The target was the U8 snoRNA-decapping enzyme from Phlebobranchia.

Target sequence (possibly one domain of the enzyme): GYRHAAHALIYCKMAPSNEKMKHAVMMQLRFDGTLGFPGGFVDGGENLENGLNRELYEEIGLTQANHFTETDYFGSWYHEHIRLMDHFYVKKLTENDFVKLENRTLECHDWGGETMGIIRVPLQKSSKNPNFYSLSQFFQHNFIGNAKHQLIQVLVEKNILPAVDVQDASVNLIN

Starting minibinder sequence: MRKKIFEFIDLDGEPRTLYVEDKQLYMTDSDGNIYEQAEKKGSAFKFVLSDGFIIKIPEEKLER

The predicted pose of the binder on its target:
């Protein structure tokens, strides 16, 4: 049989008055030098959403008010050589709930000591350089597993950024 | 003693390294010069780069 994992991308739309950032997307900075999404393995016999919500409570303090359900399911990634199915979920929060969650994350005991901190994905253009280079540079980081592809697909599918901007960032390299 | 904890490329394309020394979090440029010391906010240290890239690390992670 296969092992199962569930991970989550949590985002929000920022207030219209925020000219620097239209959306915020949460990722974790890991001690192994990679970027990833919160989540973990789901026990045998455990419902995927229940397992995800348990991991999110432990890692980032997610409460029942913002629990993930099957309607938040985005897709699954299959890793044949390690016999793993990674199930990915996406949830939009209000700005206020997103910020509250960020604060809770910084105060939670990390369940494996694996996470050093959190980041917001840089989704904006610099005022000094209005090109799409910020996300392009961000994509040069090391991502655990499928996190980079998961981020790219969600940014497009949820209309967080225009598809052309995401595509340009993913193929444009810093010279 | 200074302990290196993470290397990354900032949003301007410059290599950066995060260091811990004396329970303080620092960021250095590509030459190893201290670029910035993290701002302490409550129980966490953070950097806010000029383009909104935010790194937040709980204080207790710096003691391990």
């Amino acid at each position: 049989g296969y092992r199962h994992a569930a991970h989550a991308l949590i985002y929000c739309k920022m207030a219209p008055s925020n000219e620097k950032m239209k959306h915020a997307v949460m990722m974790q900075l890991r001690f192994d030098g990679t970027l990833g999404f919160p989540g973990g393995f789901v026990d045998g016999g455990e419902n995927l959403e229940n397992g995800l919500n348990r991991e999110l409570y432990e890692e980032i303090g997610l409460t029942q008010a913002n629990h993930f359900t099957e309607t938040d399911y985005f897709g699954s990634w299959y890793h044949e050589h390690i016999r793993l199915m990674d199930h990915f979920y996406v949830k939009k929060l209000t700005e206020n709930d997103f910020v509250k969650l960020e604060n809770r994350t910084l105060e939670c005991h990390d369940w494996g000591g694996e996470t050093m901190g959190i980041i917001r994905v840089p989704l904006q253009k610099s005022s000094k350089n209005p090109n799409f280079y910020s996300l392009s540079q961000f994509f040069q980081h090391n991502f655990i597993g499928n996190a980079k592809h998961q981020l790219i697909q969600v940014l497009v599918e949820k209309n967080i950024l225009p598809a052309v901007d995401v595509q340009d960032a993913s193929v444009n390299l810093i010279n | 003693m200074r302990k290196k904890i993470f290397e990354f490329i900032d949003l301007d394309g410059e290599p950066r390294t995060l260091y811990v020394e004396d329970k303080q979090l620092y960021m250095t440029d590509s030459d190893g010069n201290i670029y910035e010391q993290a701002e302490k906010k409550g129980s966490a240290f953070k950097f806010v780069l000029s383009d909104g890239f935010i790194i937040k690390i709980p204080e207790e992670k710096l003691e391990r």

All structures and outcomes described here are model predictions, and none has been tested by experiment.

When the binder's Ile5 was mutated to Ala and Phe53 to Tyr, the prediction was steady binding. Ala5 only grazed the target's Met116, against which Ile5 had packed. In the binder's eighth strand, Phe53 had rested on the target's Ile119, Pro122 and Phe138, whereas Tyr53 kept only Ile119. These losses had little apparent cost, and the starting sequence remained the working design.

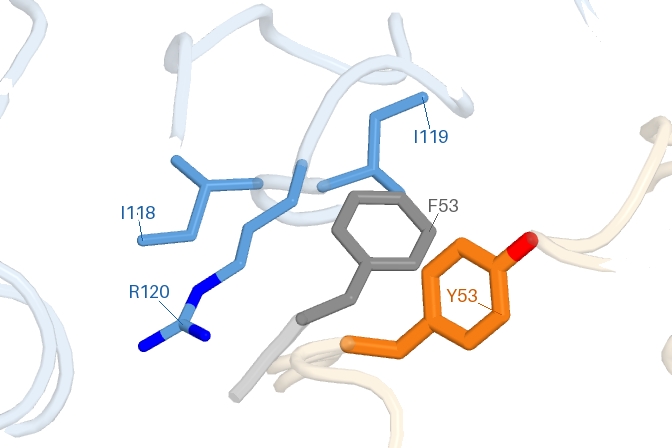
Phe53 to Tyr near the target's Ile118, Ile119 and Arg120, with the old side chain gray, the new one orange and target residues blue. Only one of the repeated predictions is pictured each time, with dashes for its possible hydrogen bonds; the description keeps to bonds found in a majority of the models.

Carrying Phe8 to Met and Phe53 to Asn, the binder was predicted to bind the target as before. Loop residue 8 lost its packing on the target's His141, and Asn53 retained only Ile119 among its target partners. Neither aromatic ring seemed essential at this stage, and neither mutation was kept.

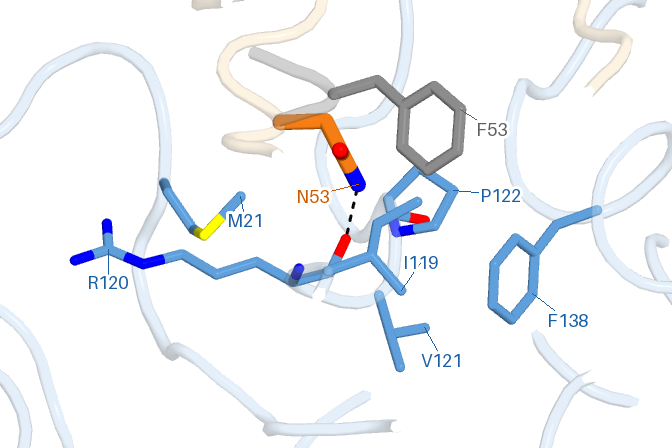
Phe53 to Asn, with the target's Ile119, Pro122 and Phe138.

The Phe8 to Arg variant was predicted to bind more tightly than the working design, and replaced it. Arg8 gave up the target's His141 and merely brushed Gln137. Elsewhere, the binder's Asp51 and Glu60 gained packing on the target's Ser134 and His109, respectively, so the benefit may have been indirect.

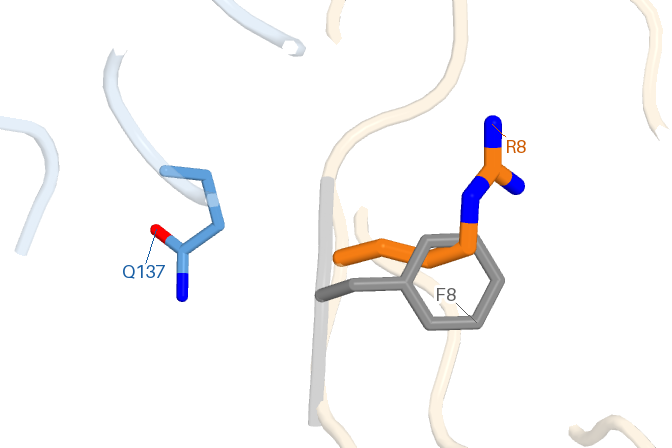
Phe8 to Arg beside the target's Gln137.

With Val20 to Phe and Lys56 to Arg, the binder gripped the target far better in the model, and both mutations were carried forward. Val20 had skimmed the target's Met116, while Phe20 made no lasting contact. Arg56, in the eighth strand, traded lysine's salt bridge to the target's Glu102 for a hydrogen bond to Asn103, keeping the packing on Leu106 and Ile118 and the backbone bond to Ile118. Arginine's broad charged tip offers more ways to hydrogen bond, but neither mutation could be credited alone.

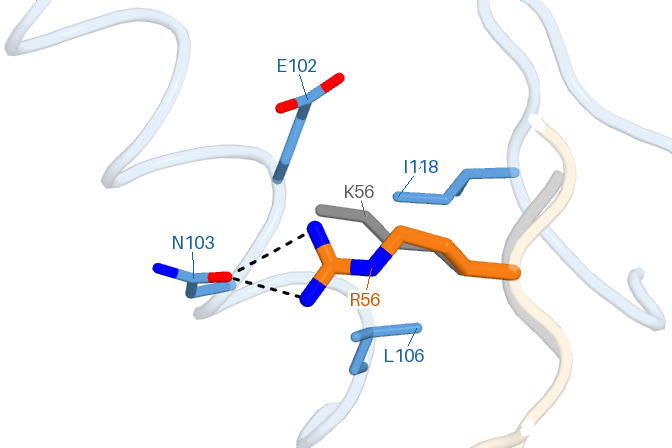
Lys56 to Arg among the target's Glu102, Asn103, Leu106 and Ile118.

Introducing Ile9 to Leu gave looser predicted binding, so isoleucine stayed. In the binder's second strand, Ile9 had packed on the target's Gln137, Gln140 and His141 and made a backbone hydrogen bond to His141. Leu9 kept only Gln137. Isoleucine branches next to the backbone and favors strands, so shape probably mattered beyond hydrophobicity.

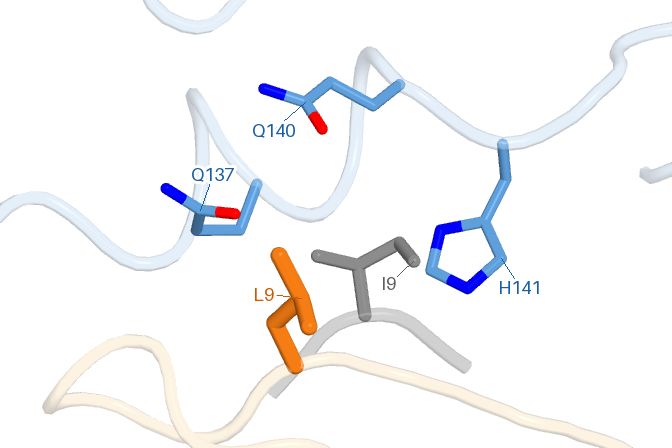
Ile9 to Leu with the target's Gln137, Gln140 and His141.

Given Glu36 to Tyr, the binder was expected to bind less readily, and the mutation was dropped. Neither residue, in the fifth strand, made steady contact with the target, yet the binder docked differently. The contacts did not explain the loss.

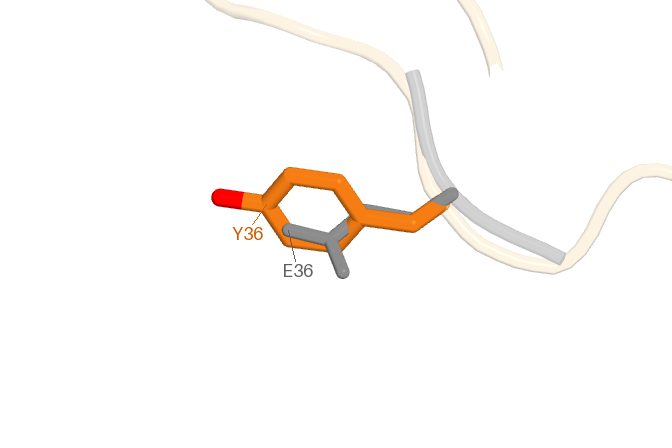
Glu36 to Tyr, with no target residue near enough to be drawn.

The modelled complex of the Arg56 to Leu variant was less tight than that of the working design, which stood. Leu56 packed on the target's Glu102, Leu106 and Ile118 and kept the backbone bond, but could not hydrogen bond to Asn103. The binder's Asp12 also lost its salt bridge to the target's Lys128. Nonpolar packing alone seemed insufficient here.

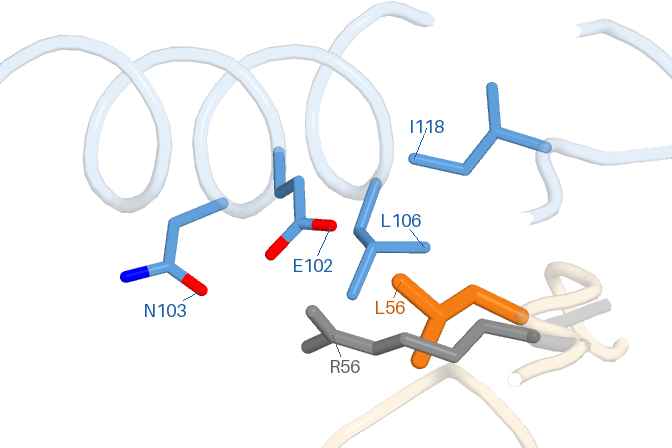
Arg56 to Leu among the target's Glu102, Asn103, Leu106 and Ile118.

With Ile54 to Val, the predicted grip was about the same, and the working design was unchanged. Both residues packed on the target's Arg120 and paired with it backbone to backbone. Valine shares isoleucine's branching, which plausibly sufficed in this strand.

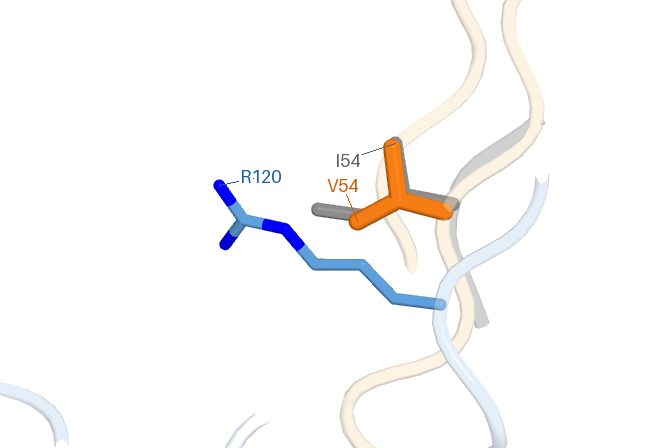
Ile54 to Val against the target's Arg120.

Mutating Ile9 to Asn loosened the predicted binding and was not retained. Like leucine, asparagine held on to the target's Gln137 but lost Gln140 and His141. A polar and a nonpolar replacement had thus fared alike, again pointing to isoleucine's shape.

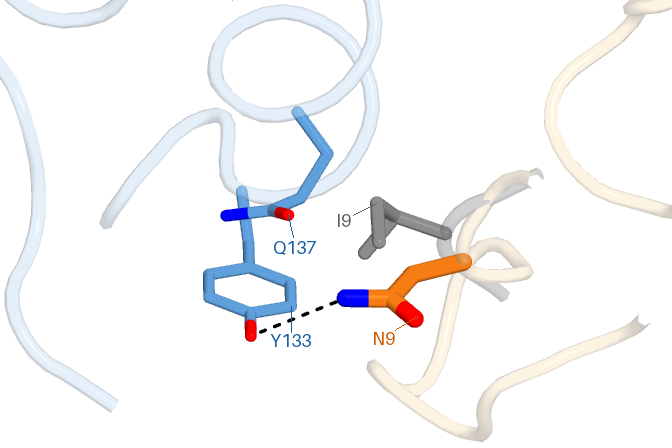
Ile9 to Asn near the target's Tyr133 and Gln137.

Bearing Arg56 to Tyr, the binder was computed to bind less readily, so arginine remained. Tyr56 hydrogen bonded to the target's Glu102 and preserved the contacts with Leu106 and Ile118, but the bond to Asn103 disappeared, as did the salt bridge from the binder's Asp12. With the leucine result, this suggested a preference for a long, positive side chain beside the acidic Glu102.

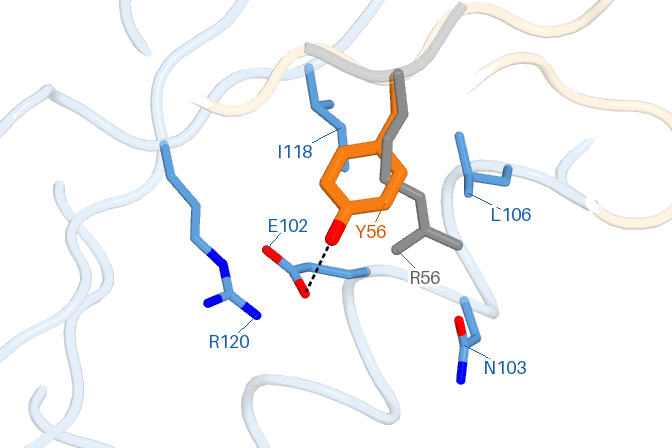
Arg56 to Tyr with the target's Glu102, Asn103, Leu106 and Ile118.

The Phe6 to Asp variant was predicted to bind far less tightly than the working design and was discarded. Phe6, in the first strand, had lain against the target's Leu29, Gly33, Leu35 and His141. With aspartate, the binder could not be placed reliably. A small charged group was probably a poor match for this largely nonpolar patch.

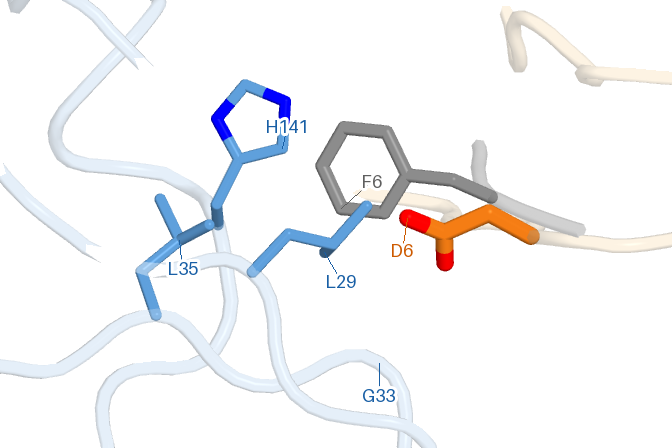
Phe6 to Asp, overlaid on the earlier pose near the target's Leu29, Gly33, Leu35 and His141.

With Phe53 to Leu, the modelled grip was worse, and phenylalanine was kept. Leu53 still packed on the target's Ile119, Pro122 and Phe138, although the binder's Ile9, Leu11 and Asp51 shifted their contacts. Tyrosine and asparagine had been tolerated here, albeit in paired mutations of an earlier design, so local packing offered no simple explanation.

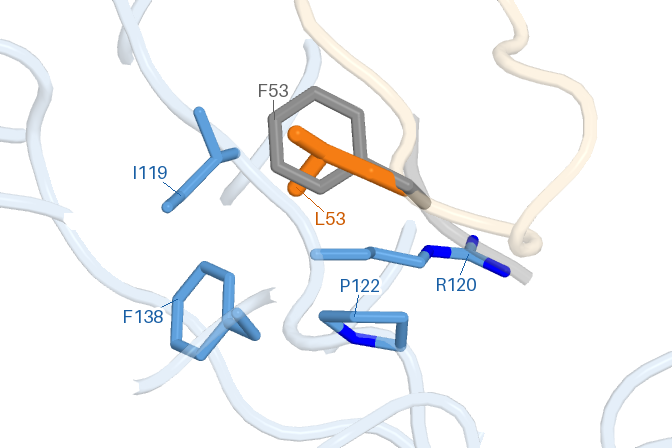
Phe53 to Leu against the target's Ile119, Pro122 and Phe138.

When Asp10 to Ile was introduced, predicted binding tightened, and this variant became the working design. Asp10 had hardly reached the target's Gln137. Ile10 packed on Gln137, Gln140 and His141 and made a backbone hydrogen bond to His141, taking over the role of the binder's Ile9. The binder's Arg8 also gained a hydrogen bond to the backbone of the target's Gln140. A branched, nonpolar residue probably suited both the second strand and the carbon-rich parts of these polar side chains.

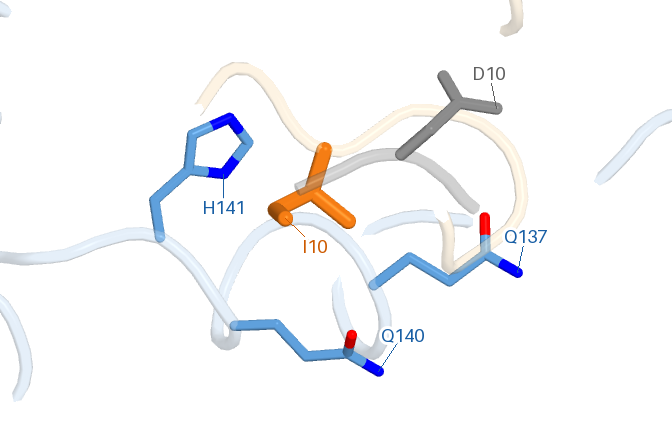
Asp10 to Ile with the target's Gln137, Gln140 and His141.

Carrying Ile9 to His, the binder was expected to bind far less readily, and the mutation was rejected. Ile9 by then only lightly touched the target's Leu29 and His141. His9 made a backbone hydrogen bond to His141, but the binder's Arg8 and Ile10 lost the target's Gln140, and its Ile57 lost Leu29. Isoleucine may have been holding its neighbors in position.

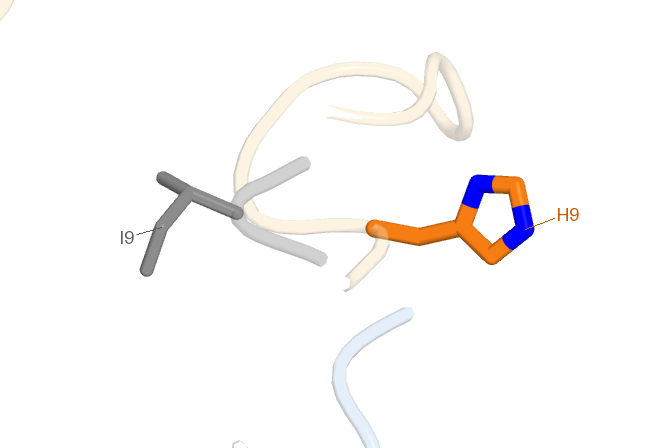
Ile9 to His, with no target residue close enough to appear.

The variant combining Phe6 to Leu and Ile10 to Asp formed a looser predicted complex, in a different pose, and was set aside. Leu6 kept the target's Leu29 and Met116 but lost Gly33. Asp10 gave up Gln137, Gln140 and His141, just brushing Pro122 and Ser134. Undoing the earlier gain at position 10 probably contributed, leaving the effect of Leu6 unresolved.

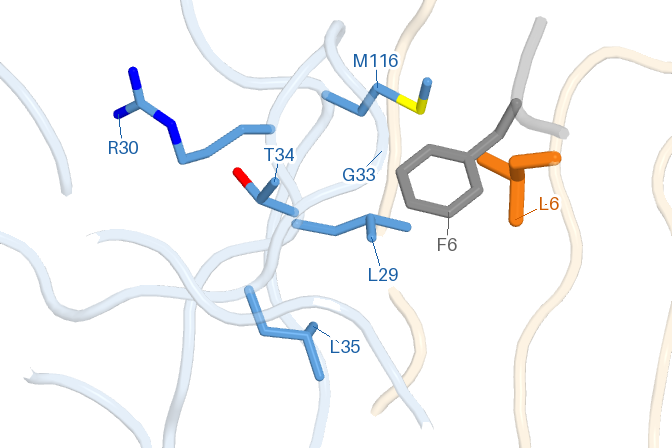
Phe6 to Leu near the target's Leu29, Gly33 and Met116.

With Phe6 to Ile, the binder gripped far worse in the model, so Phe6 stayed. Of the ring's target partners, Leu29, Gly33 and Met116, isoleucine reached only Met116, and the binder's Ile5 lost its own contact there. Hydrophobicity was apparently not enough, and the patch seemed to need the reach of a flat ring.

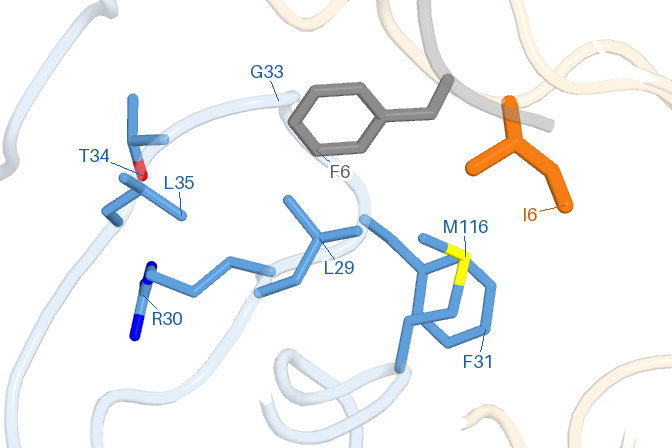
Phe6 to Ile near the target's Leu29, Gly33 and Met116.

Introducing Ile5 to His and Lys61 to Tyr gave far looser predicted binding, with no dependable pose, and neither was adopted. Ile5 had packed on the target's Met116. Lys61, in a loop, had packed on the target's Phe31 and Met116 and hydrogen bonded to the backbone of Thr115. The earlier tolerance of Ala5 hinted at position 61, but histidine is bulkier than alanine, and either mutation could have been responsible.

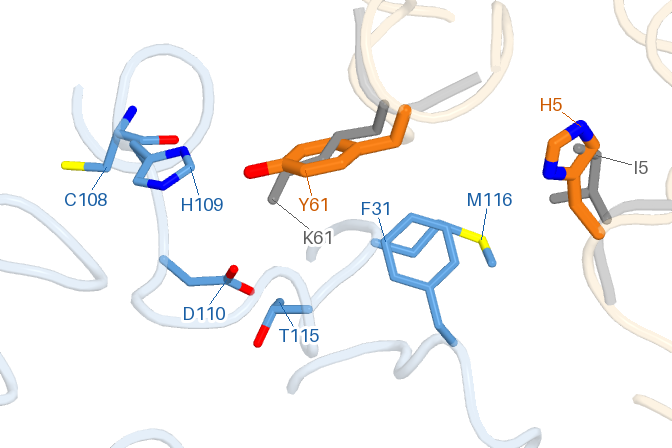
Ile5 to His and Lys61 to Tyr, overlaid on the earlier pose near the target's Phe31, Thr115 and Met116.

The best design carried Phe8 to Arg, Asp10 to Ile, Val20 to Phe and Lys56 to Arg. It was predicted to bind far better than the starting design, with a confidently modelled interface.

Final sequence: MRKKIFERIILDGEPRTLYFEDKQLYMTDSDGNIYEQAEKKGSAFKFVLSDGFIIRIPEEKLER

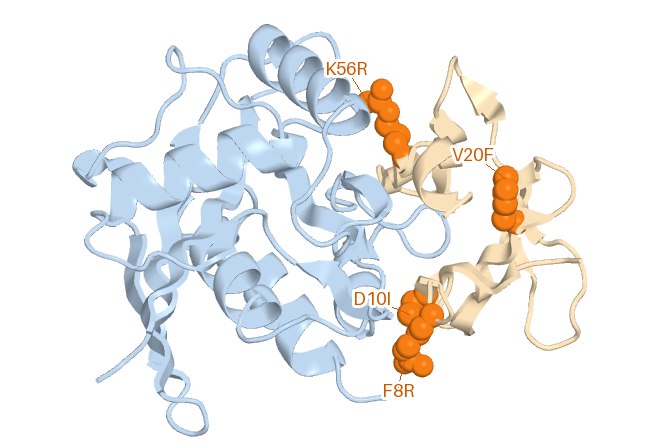
The final complex, with the target pale blue, the binder pale orange and the mutated side chains as orange spheres.

Overall, the predictions favored a binder whose eighth strand paired with the backbone of the target's Ile118 and Arg120. Along that strand, position 54 accepted isoleucine or valine, and position 53 did better with phenylalanine than leucine, though a ring was not always required. Position 56 favored arginine, which in the final model reached both Glu102 and Asn103 of the target.

The predictions also favored phenylalanine at binder position 6, against the target's Leu29, Gly33 and Met116, and isoleucine at 10, against its Gln137, Gln140 and His141. Isoleucine was preferred at 9 even with little direct contact, and arginine over phenylalanine at 8. Phe20 came with the large gain, but its own contribution was unknown. The changes to avoid were aspartate or isoleucine at 6, any tested replacement of Ile9, aspartate at 10, tyrosine at 36, leucine or tyrosine at 56, and His5 together with Tyr61.